Scientist: The target is the divalent-cation tolerance protein CutA from Betaproteobacteria: MNPILIITNMPDKMRALTLAEKLISKRLAACVNVQAECTSVYRWQDKIETTREVPIFIKTLAQHYIQVEKAIKAAHPDELPEIITVPISGGLPAYLRWIADETLILDKK

The starting nanobody, numbered sequentially along its chain, is: EVQLVESGGGLVQAGESLRLSCAASGSSISGNSVGWYRQPPGKQREGVAAILTSGYIDYAESVKGRFAISKANAKNTVYLQMNSLRPEDTAVYYCKVDVDLDDYWGQGTQVTVSS

A model of the two together, with the target as the first chain:
């Protein structure tokens, strides 16, 4: 199993919560942590932007990345939403197994 | 096909109330999260209120205590009661339903609040 953490920022808490519930209900993630609001500072189209965003941490398996990416893009208003993955190199074995068990999709299309 | 039709918008004076309705067809709202968003003039669409499938209700800070979201599953309809309206509430209001991995939006209803 290849557990990963997917990190993205939603423009507000409401979009973060609805995306989180969607990912859980479709078994595309085992857990989604919706964080407190943060301030993001970055350059975009040659301007320095300051925005408030809600980071979310999505715990899943690497095999689900593409569908999670699609769900994030569908829910996100920006043309280039922040989406990165971090491999989970280790952890409590029972917790990592739980991630795999909760993301087991049995739907055959 | 999922279709959402908003109604109840209009022109009102500050301090007055409006009730928005969103009639859904093609899918049940009873198993899906539902919400209201708005797009103020010249700004991006922003969240107003949502009911998650768990029953958890979230409101934007700017509308807490003034707006109330509800739904009638038997009528497949989502409501937004908007009290103590302010000019900054002027926007096109959109209903949203999350079905599977897709979001479905209505065409919007205009709410204009004059001072």
């Amino acid at each position: 199993m290849n557990p990963i953490l997917i990190i993205t920022n939603m423009p507000d808490k409401m979009r973060a919560l609805t995306l989180a519930e969607k990912l859980i209900s479709k078994r595309l993630a085992a857990c989604v942590n919706v964080q407190a609001e943060c301030t993001s500072v970055y350059r975009w189209q040659d301007k320095i932007e300051t925005t408030r965003e809600v980071p979310i941490f999505i715990k899943t398996l690497a095999q689900h990345y593409i569908q999670v990416e699609k769900a994030i893009k569908a829910a996100h208003p920006d043309e280039l939403p922040e989406i990165i993955t971090v491999p989970i190199s280790g952890g409590l074995p029972a917790y990592l197994r739980w991630i795999a068990d909760e993301t087991l999709i049995l739907d055959k299309k | 096909e999922v279709q959402l039709v908003e109604s109840g918008g209009g022109l009102v004076q500050a301090g007055e109330s409006l009730r928005l309705s969103c009639a859904a067809s093609g899918s049940s709202i009873s198993g899906n999260s539902v919400g209201w968003y708005r797009q103020p003039p010249g700004k991006q669409r922003e969240g107003v209120a949502a009911i998650l499938t768990s029953g958890y209700i979230d409101y934007a800070e700017s509308v807490k205590g003034r707006f109330a979201i509800s739904k009638a599953n038997a009528k497949n309809t989502v409501y937004l009661q908007m009290n103590s309206l302010r000019p900054e509430d002027t926007a096109v209001y959109y209903c949203k339903v999350d079905v599977d991995l897709d979001d479905y939006w209505g065409q919007g209803t205009q709410v204009t609040v004059s001072s």

Colleague: All structures here, and all verdicts on whether binding rises, falls or holds, are computed rather than measured.

Scientist: The first mutant pairs S33A in the binder's CDR1 with S54N in CDR2. S33 grazes the target's T18 and E21, and the backbone of S54 hydrogen-bonds to E21. Would this be a step backward?

Colleague: No, a predicted step forward, and it becomes the running best. A33 rests against T18, N54 keeps the backbone bond, and the binder's K96 gains a hydrogen bond to T18. A snugger fit around T18 may help, though neither substitution can be credited separately.

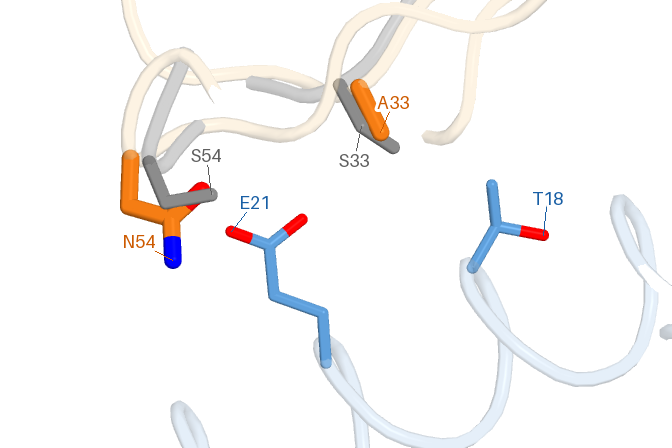
S33A and S54N beside the target's T18 and E21, with old side chains gray, new ones orange and target residues blue. Only one of the repeated predictions is pictured each time, with dashes for its possible hydrogen bonds; the discussion ignores those that don't recur across predictions.

Scientist: Next come N54L and, in CDR3, D98H. N54 has that backbone bond, while D98 lies against the target's K22 in a salt bridge. True or false: this mutant binds less tightly than the running best.

Colleague: True, predicted binding is far weaker, and no reliable pose emerges. Histidine gives up the negative charge facing K22, a plausible cost, but the leucine could also be responsible.

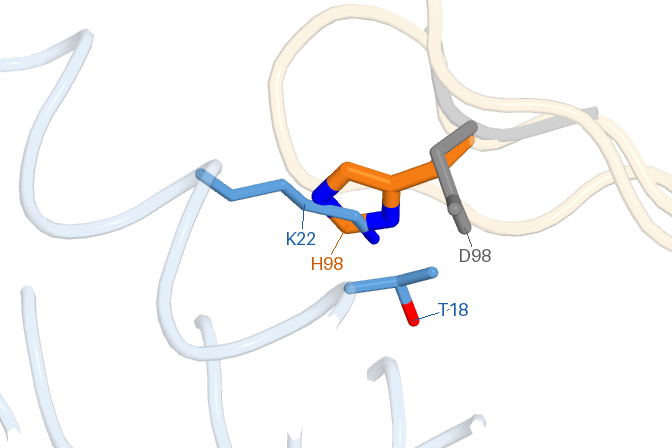
D98H overlaid on the earlier pose, with the target's T18 and K22.

Scientist: D58 in CDR2 touches the target's K13, M14 and L17, forming a salt bridge with K13. D102 in CDR3 just brushes the target's K22 and A74. With D58P and D102G, should we expect improvement?

Colleague: No, expect no meaningful change, so the running best stays. P58 keeps M14 and L17 but loses K13, and G102 only skims K22. The binder's A33 also loses its contact with T18, and its L52 that with L17. The K13 salt bridge appears dispensable, at least in this combination.

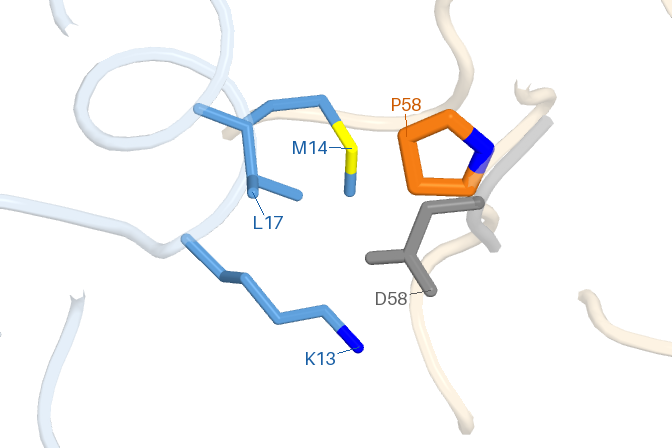
D58P with the target's K13, M14 and L17.

Scientist: L52 in CDR2 sits against L17, T18 and E21 on a target helix. Label L52V as gain, loss or neutral.

Colleague: A large predicted loss, with no convincing bound structure. Valine is hydrophobic too, but it is shorter and branches closer to the backbone. It probably cannot cover the helix surface that leucine reaches.

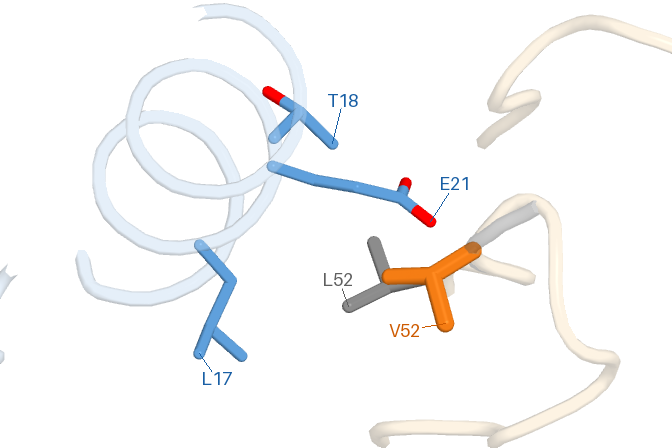
L52V overlaid on the earlier pose, with the target's L17, T18 and E21.

Scientist: Next door, the binder's T53 presses against the target's E21 and hydrogen-bonds to it through both backbone and side chain. Would T53A set us back?

Colleague: No, the prediction improves, and this is the new running best. A53 retains only the backbone bond. The contacts don't explain the gain, though a smaller side chain might let the loop settle more comfortably against E21.

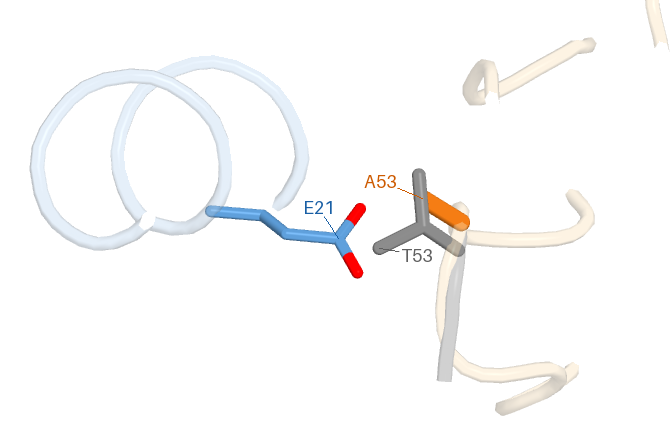
T53A beside the target's E21.

Scientist: The binder's A33 rests on the target's T18. True or false: A33Y binds less tightly than the running best.

Colleague: True, by a wide predicted margin, and the binder has no dependable placement. A position where alanine already reaches the target probably has no room for an aromatic ring.

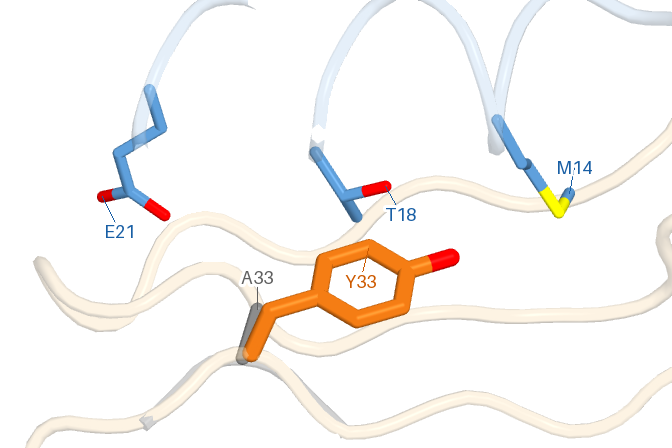
A33Y overlaid on the earlier pose, with the target's M14, T18 and E21.

Scientist: Suppose we introduce L52G and D98G, at the leucine covering the target's L17, T18 and E21 and the aspartate paired with its K22. Should the binder improve?

Colleague: No, expect a steep decline, without a trustworthy pose. Glycines remove both a hydrophobic contact and a charge pair, and may loosen the loops. Since even valine is unfavorable at 52, this says little about D98 itself.

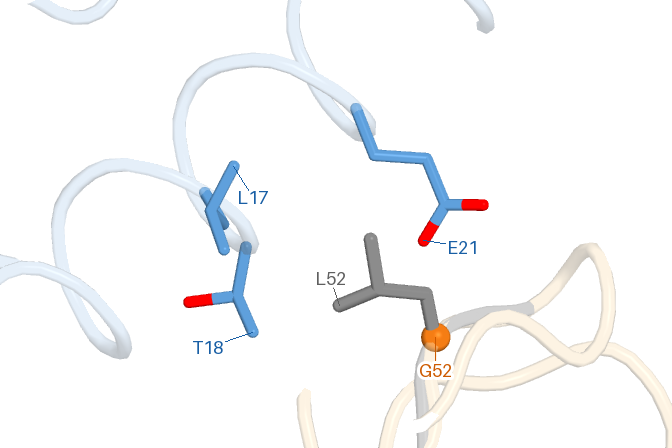
L52G overlaid on the earlier pose, with the target's L17, T18 and E21.

Scientist: Now D98S with D102M. D98 has its salt bridge to the target's K22, and D102 lightly touches K22 and A74. Gain, loss or neutral?

Colleague: Loss, and a heavy one in the prediction, which settles on no clear complex. Serine can hydrogen-bond but cannot balance the lysine's charge. That may be the cause, although methionine adds bulk and removes another nearby acid.

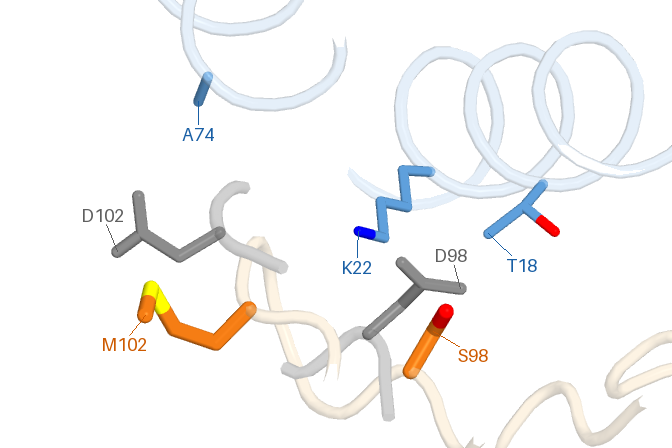
D98S and D102M with the target's T18, K22 and A74.

Scientist: In the running best, D58 forms a salt bridge with the target's K13 and leans on its L17. Would D58L be a step backward?

Colleague: Yes, predicted binding worsens sharply, leaving the pose uncertain. Losing the salt bridge seems an incomplete explanation, because the proline mutant loses it too and holds level. Perhaps leucine fits poorly where the more compact aspartate and proline can sit.

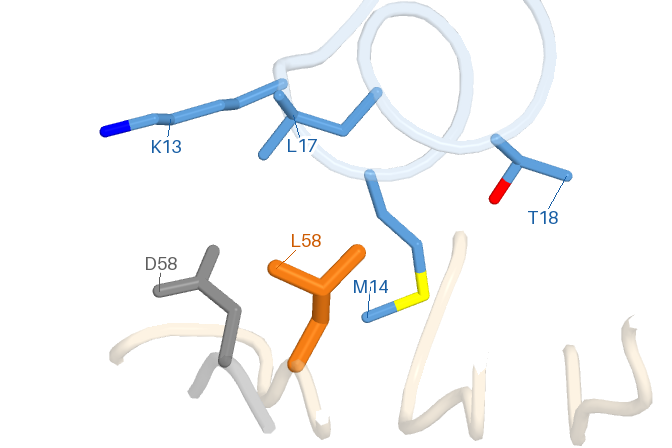
D58L with the target's K13, M14, L17 and T18.

Scientist: Take A33T with A53Y. A33 contacts the target's T18, and the backbone of A53 bonds to its E21. True or false: this mutant binds less tightly than the running best.

Colleague: True, much less tightly by prediction, with no credible docking arrangement. Both side chains grow next to the same helix, so crowding is a reasonable guess, but it could arise at either position.

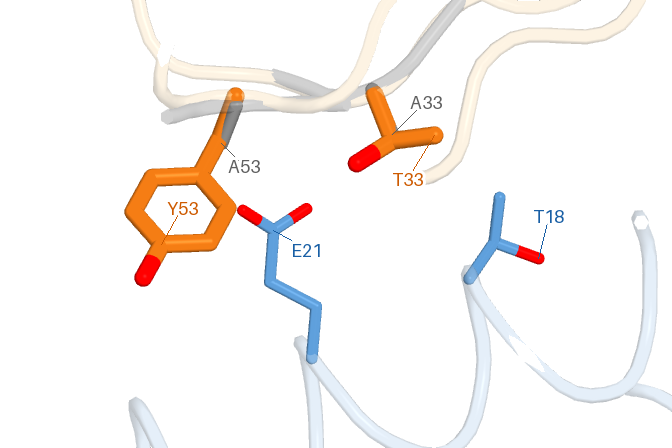
A33T and A53Y overlaid on the earlier pose, with the target's T18 and E21.

Scientist: What about D98T and D102R, again replacing the salt-bridge partner of the target's K22 and the residue that grazes K22 and A74? Should we expect a better binder?

Colleague: No, expect a large drop, and no well-defined pose. Two negative charges disappear and a positive one arrives near a target lysine, which is probably unfavorable. Every mutant lacking D98 so far fares badly, though each carries a second substitution.

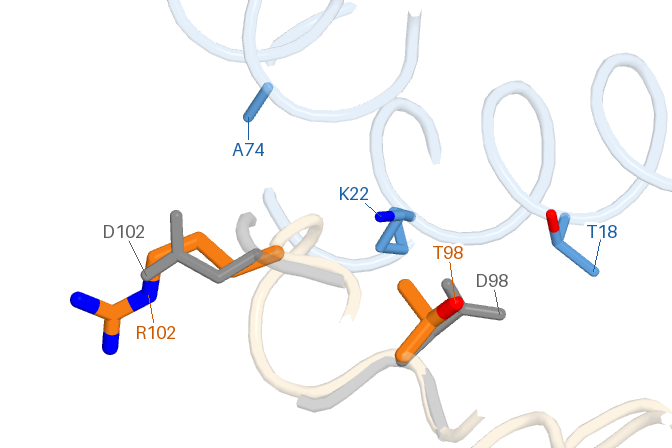
D98T and D102R overlaid on the earlier pose, with the target's T18, K22 and A74.

Scientist: I29 in CDR1 has no consistent target contact. D100 in CDR3 lies against the target's K26 and forms a salt bridge with it. How would you label I29V with D100G?

Colleague: A predicted gain, and it takes over as the running best. V29 still makes no lasting contact, and G100 only brushes K22 and K26. The binder's D58 picks up the target's M14, while its D103 loses the target's A75. So the K26 salt bridge is not required here. Glycine may let CDR3 bend more favorably, or valine may help indirectly.

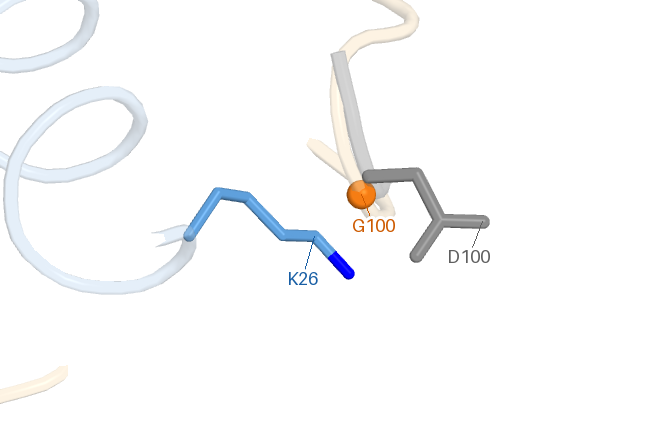
D100G beside the target's K26.

Scientist: Next are A53R and L101I. A53 has its backbone bond to the target's E21, and L101 in CDR3 lies across the target's K22 and K26. Is this a step backward?

Colleague: Yes, a long one according to the prediction, which gives no secure binding pose. Arginine might pair with a glutamate in principle, but it may be too bulky here. Isoleucine's different branching could also disturb the loop, and the two effects cannot be separated.

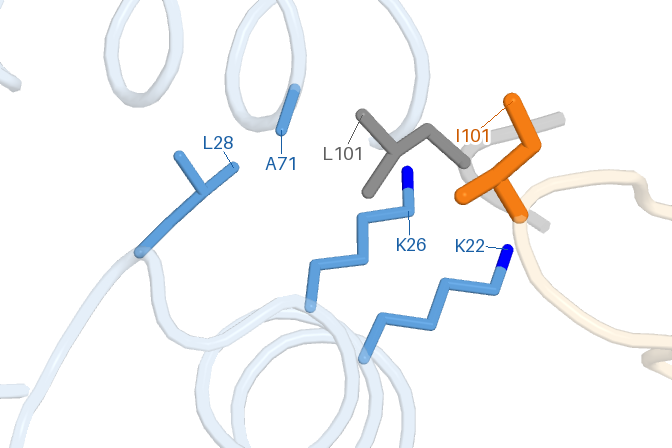
L101I with the target's K22, K26, L28 and A71.

Scientist: The binder's G100 makes only glancing contact with the target's K22 and K26. True or false: G100W binds less tightly than the running best.

Colleague: True, modelled binding falls drastically, and the arrangement of the complex is unresolved. Both aspartate and glycine are accommodated here, so tryptophan's size is the likely problem, either crowding the lysines or reshaping the loop.

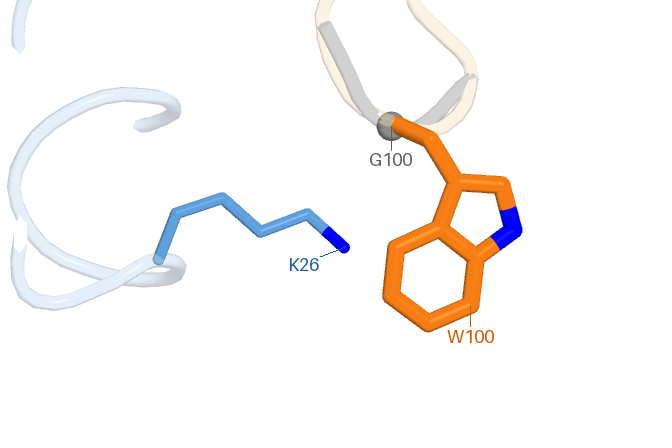
G100W overlaid on the earlier pose, with the target's K26.

Scientist: Consider D58R and D103E. D58 contacts the target's K13, M14 and L17, with a salt bridge to K13, and D103 in CDR3 has one to the target's K22. Should we expect improvement?

Colleague: No, expect a severe decline, with no pose to rely on. Arginine puts a long, positive side chain beside K13, which could both crowd and repel it. Glutamate preserves the charge at 103, making it the less obvious suspect, though its extra length may matter.

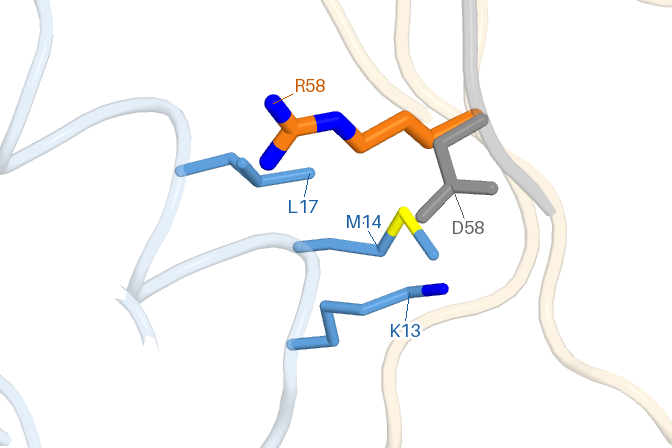
D58R overlaid on the earlier pose, with the target's K13, M14 and L17.

Scientist: Now L101N with D103Y. L101 rests on the target's K22 and K26, and D103 pairs with K22. Gain, loss or neutral?

Colleague: Neutral in the prediction, so the running best is unchanged. N101 hydrogen-bonds to K26, while Y103 hydrogen-bonds to K22 and lies against the target's A74 and A75. The backbones of the binder's G100 and Y59 bond to K22 and K13 respectively, and its E61 gains a salt bridge to K13. Meanwhile, the binder's R45, D58 and K96 lose their contacts with the target's R15, M14 and T18, in that order. The gains and losses seem to cancel.

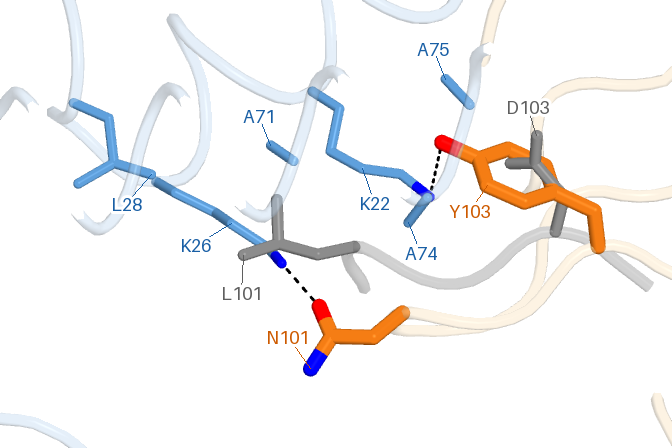
L101N and D103Y with the target's K22, K26, L28, A71, A74 and A75.

Scientist: The binder's A53 holds the target's E21 through a backbone hydrogen bond. Would A53K be a step backward?

Colleague: Yes, predicted binding worsens, and the substitution is left out. K53 keeps the backbone bond and lies against E21, but no salt bridge appears despite the opposite charges. As with threonine, extra side-chain contact does worse than alanine, suggesting that this spot prefers something small.

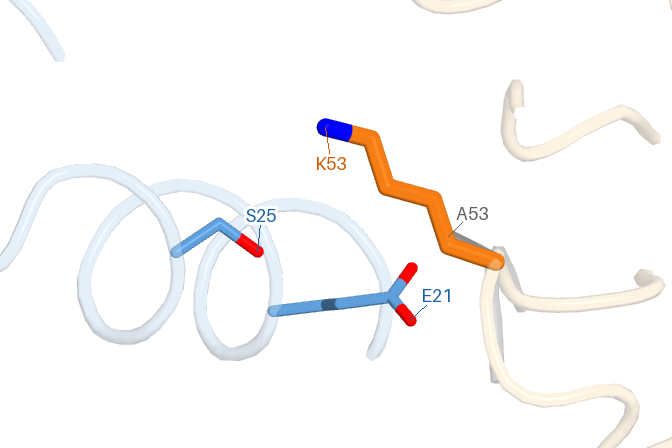
A53K with the target's E21 and S25.

Scientist: Which design is best overall?

Colleague: The one carrying I29V, S33A, T53A, S54N and D100G. It is predicted to bind far better than the start, with moderate confidence in the modelled interface. Its sequence is: EVQLVESGGGLVQAGESLRLSCAASGSSVSGNAVGWYRQPPGKQREGVAAILANGYIDYAESVKGRFAISKANAKNTVYLQMNSLRPEDTAVYYCKVDVGLDDYWGQGTQVTVSS

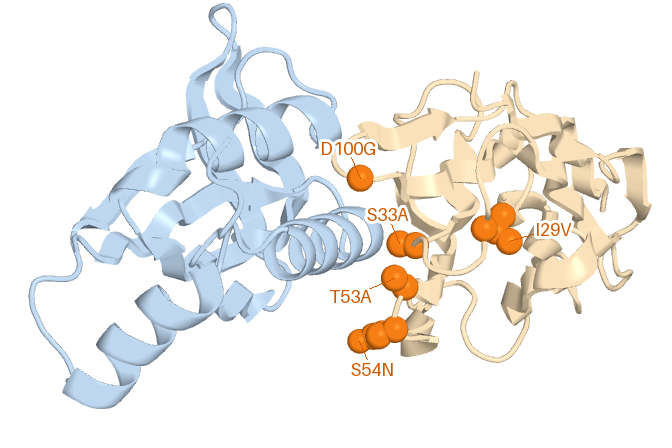
The whole final complex, with the target pale blue, the binder pale orange and side chains that differ from the start as orange spheres.

Scientist: So what does this target want from a binder?

Colleague: The predictions favor a close fit along the target's helical stretch from K13 to K26. In CDR2, they favor leucine at 52 to cover L17, T18 and E21, with the backbones of 53 and 54 bonding to E21. Position 58 suits a compact residue against M14 and L17, with aspartate also pairing with K13. The binder's Y37 and A50 contact M14, and the backbones of its R45 and G47 bond to the target's R15 and D12.

In CDR3, K96 and D98 hydrogen-bond to the target's T18, and D98 pairs with K22. That acid looks worth keeping, although it is never changed alone. L101 and D103 also engage the target's lysines, but asparagine and tyrosine together serve about equally well.

Small side chains are favored at 33, 53 and 100. The things to avoid are shortening L52, putting large rings at 33 or 100, using leucine at 58, and adding long, positive side chains at 53 or probably 58.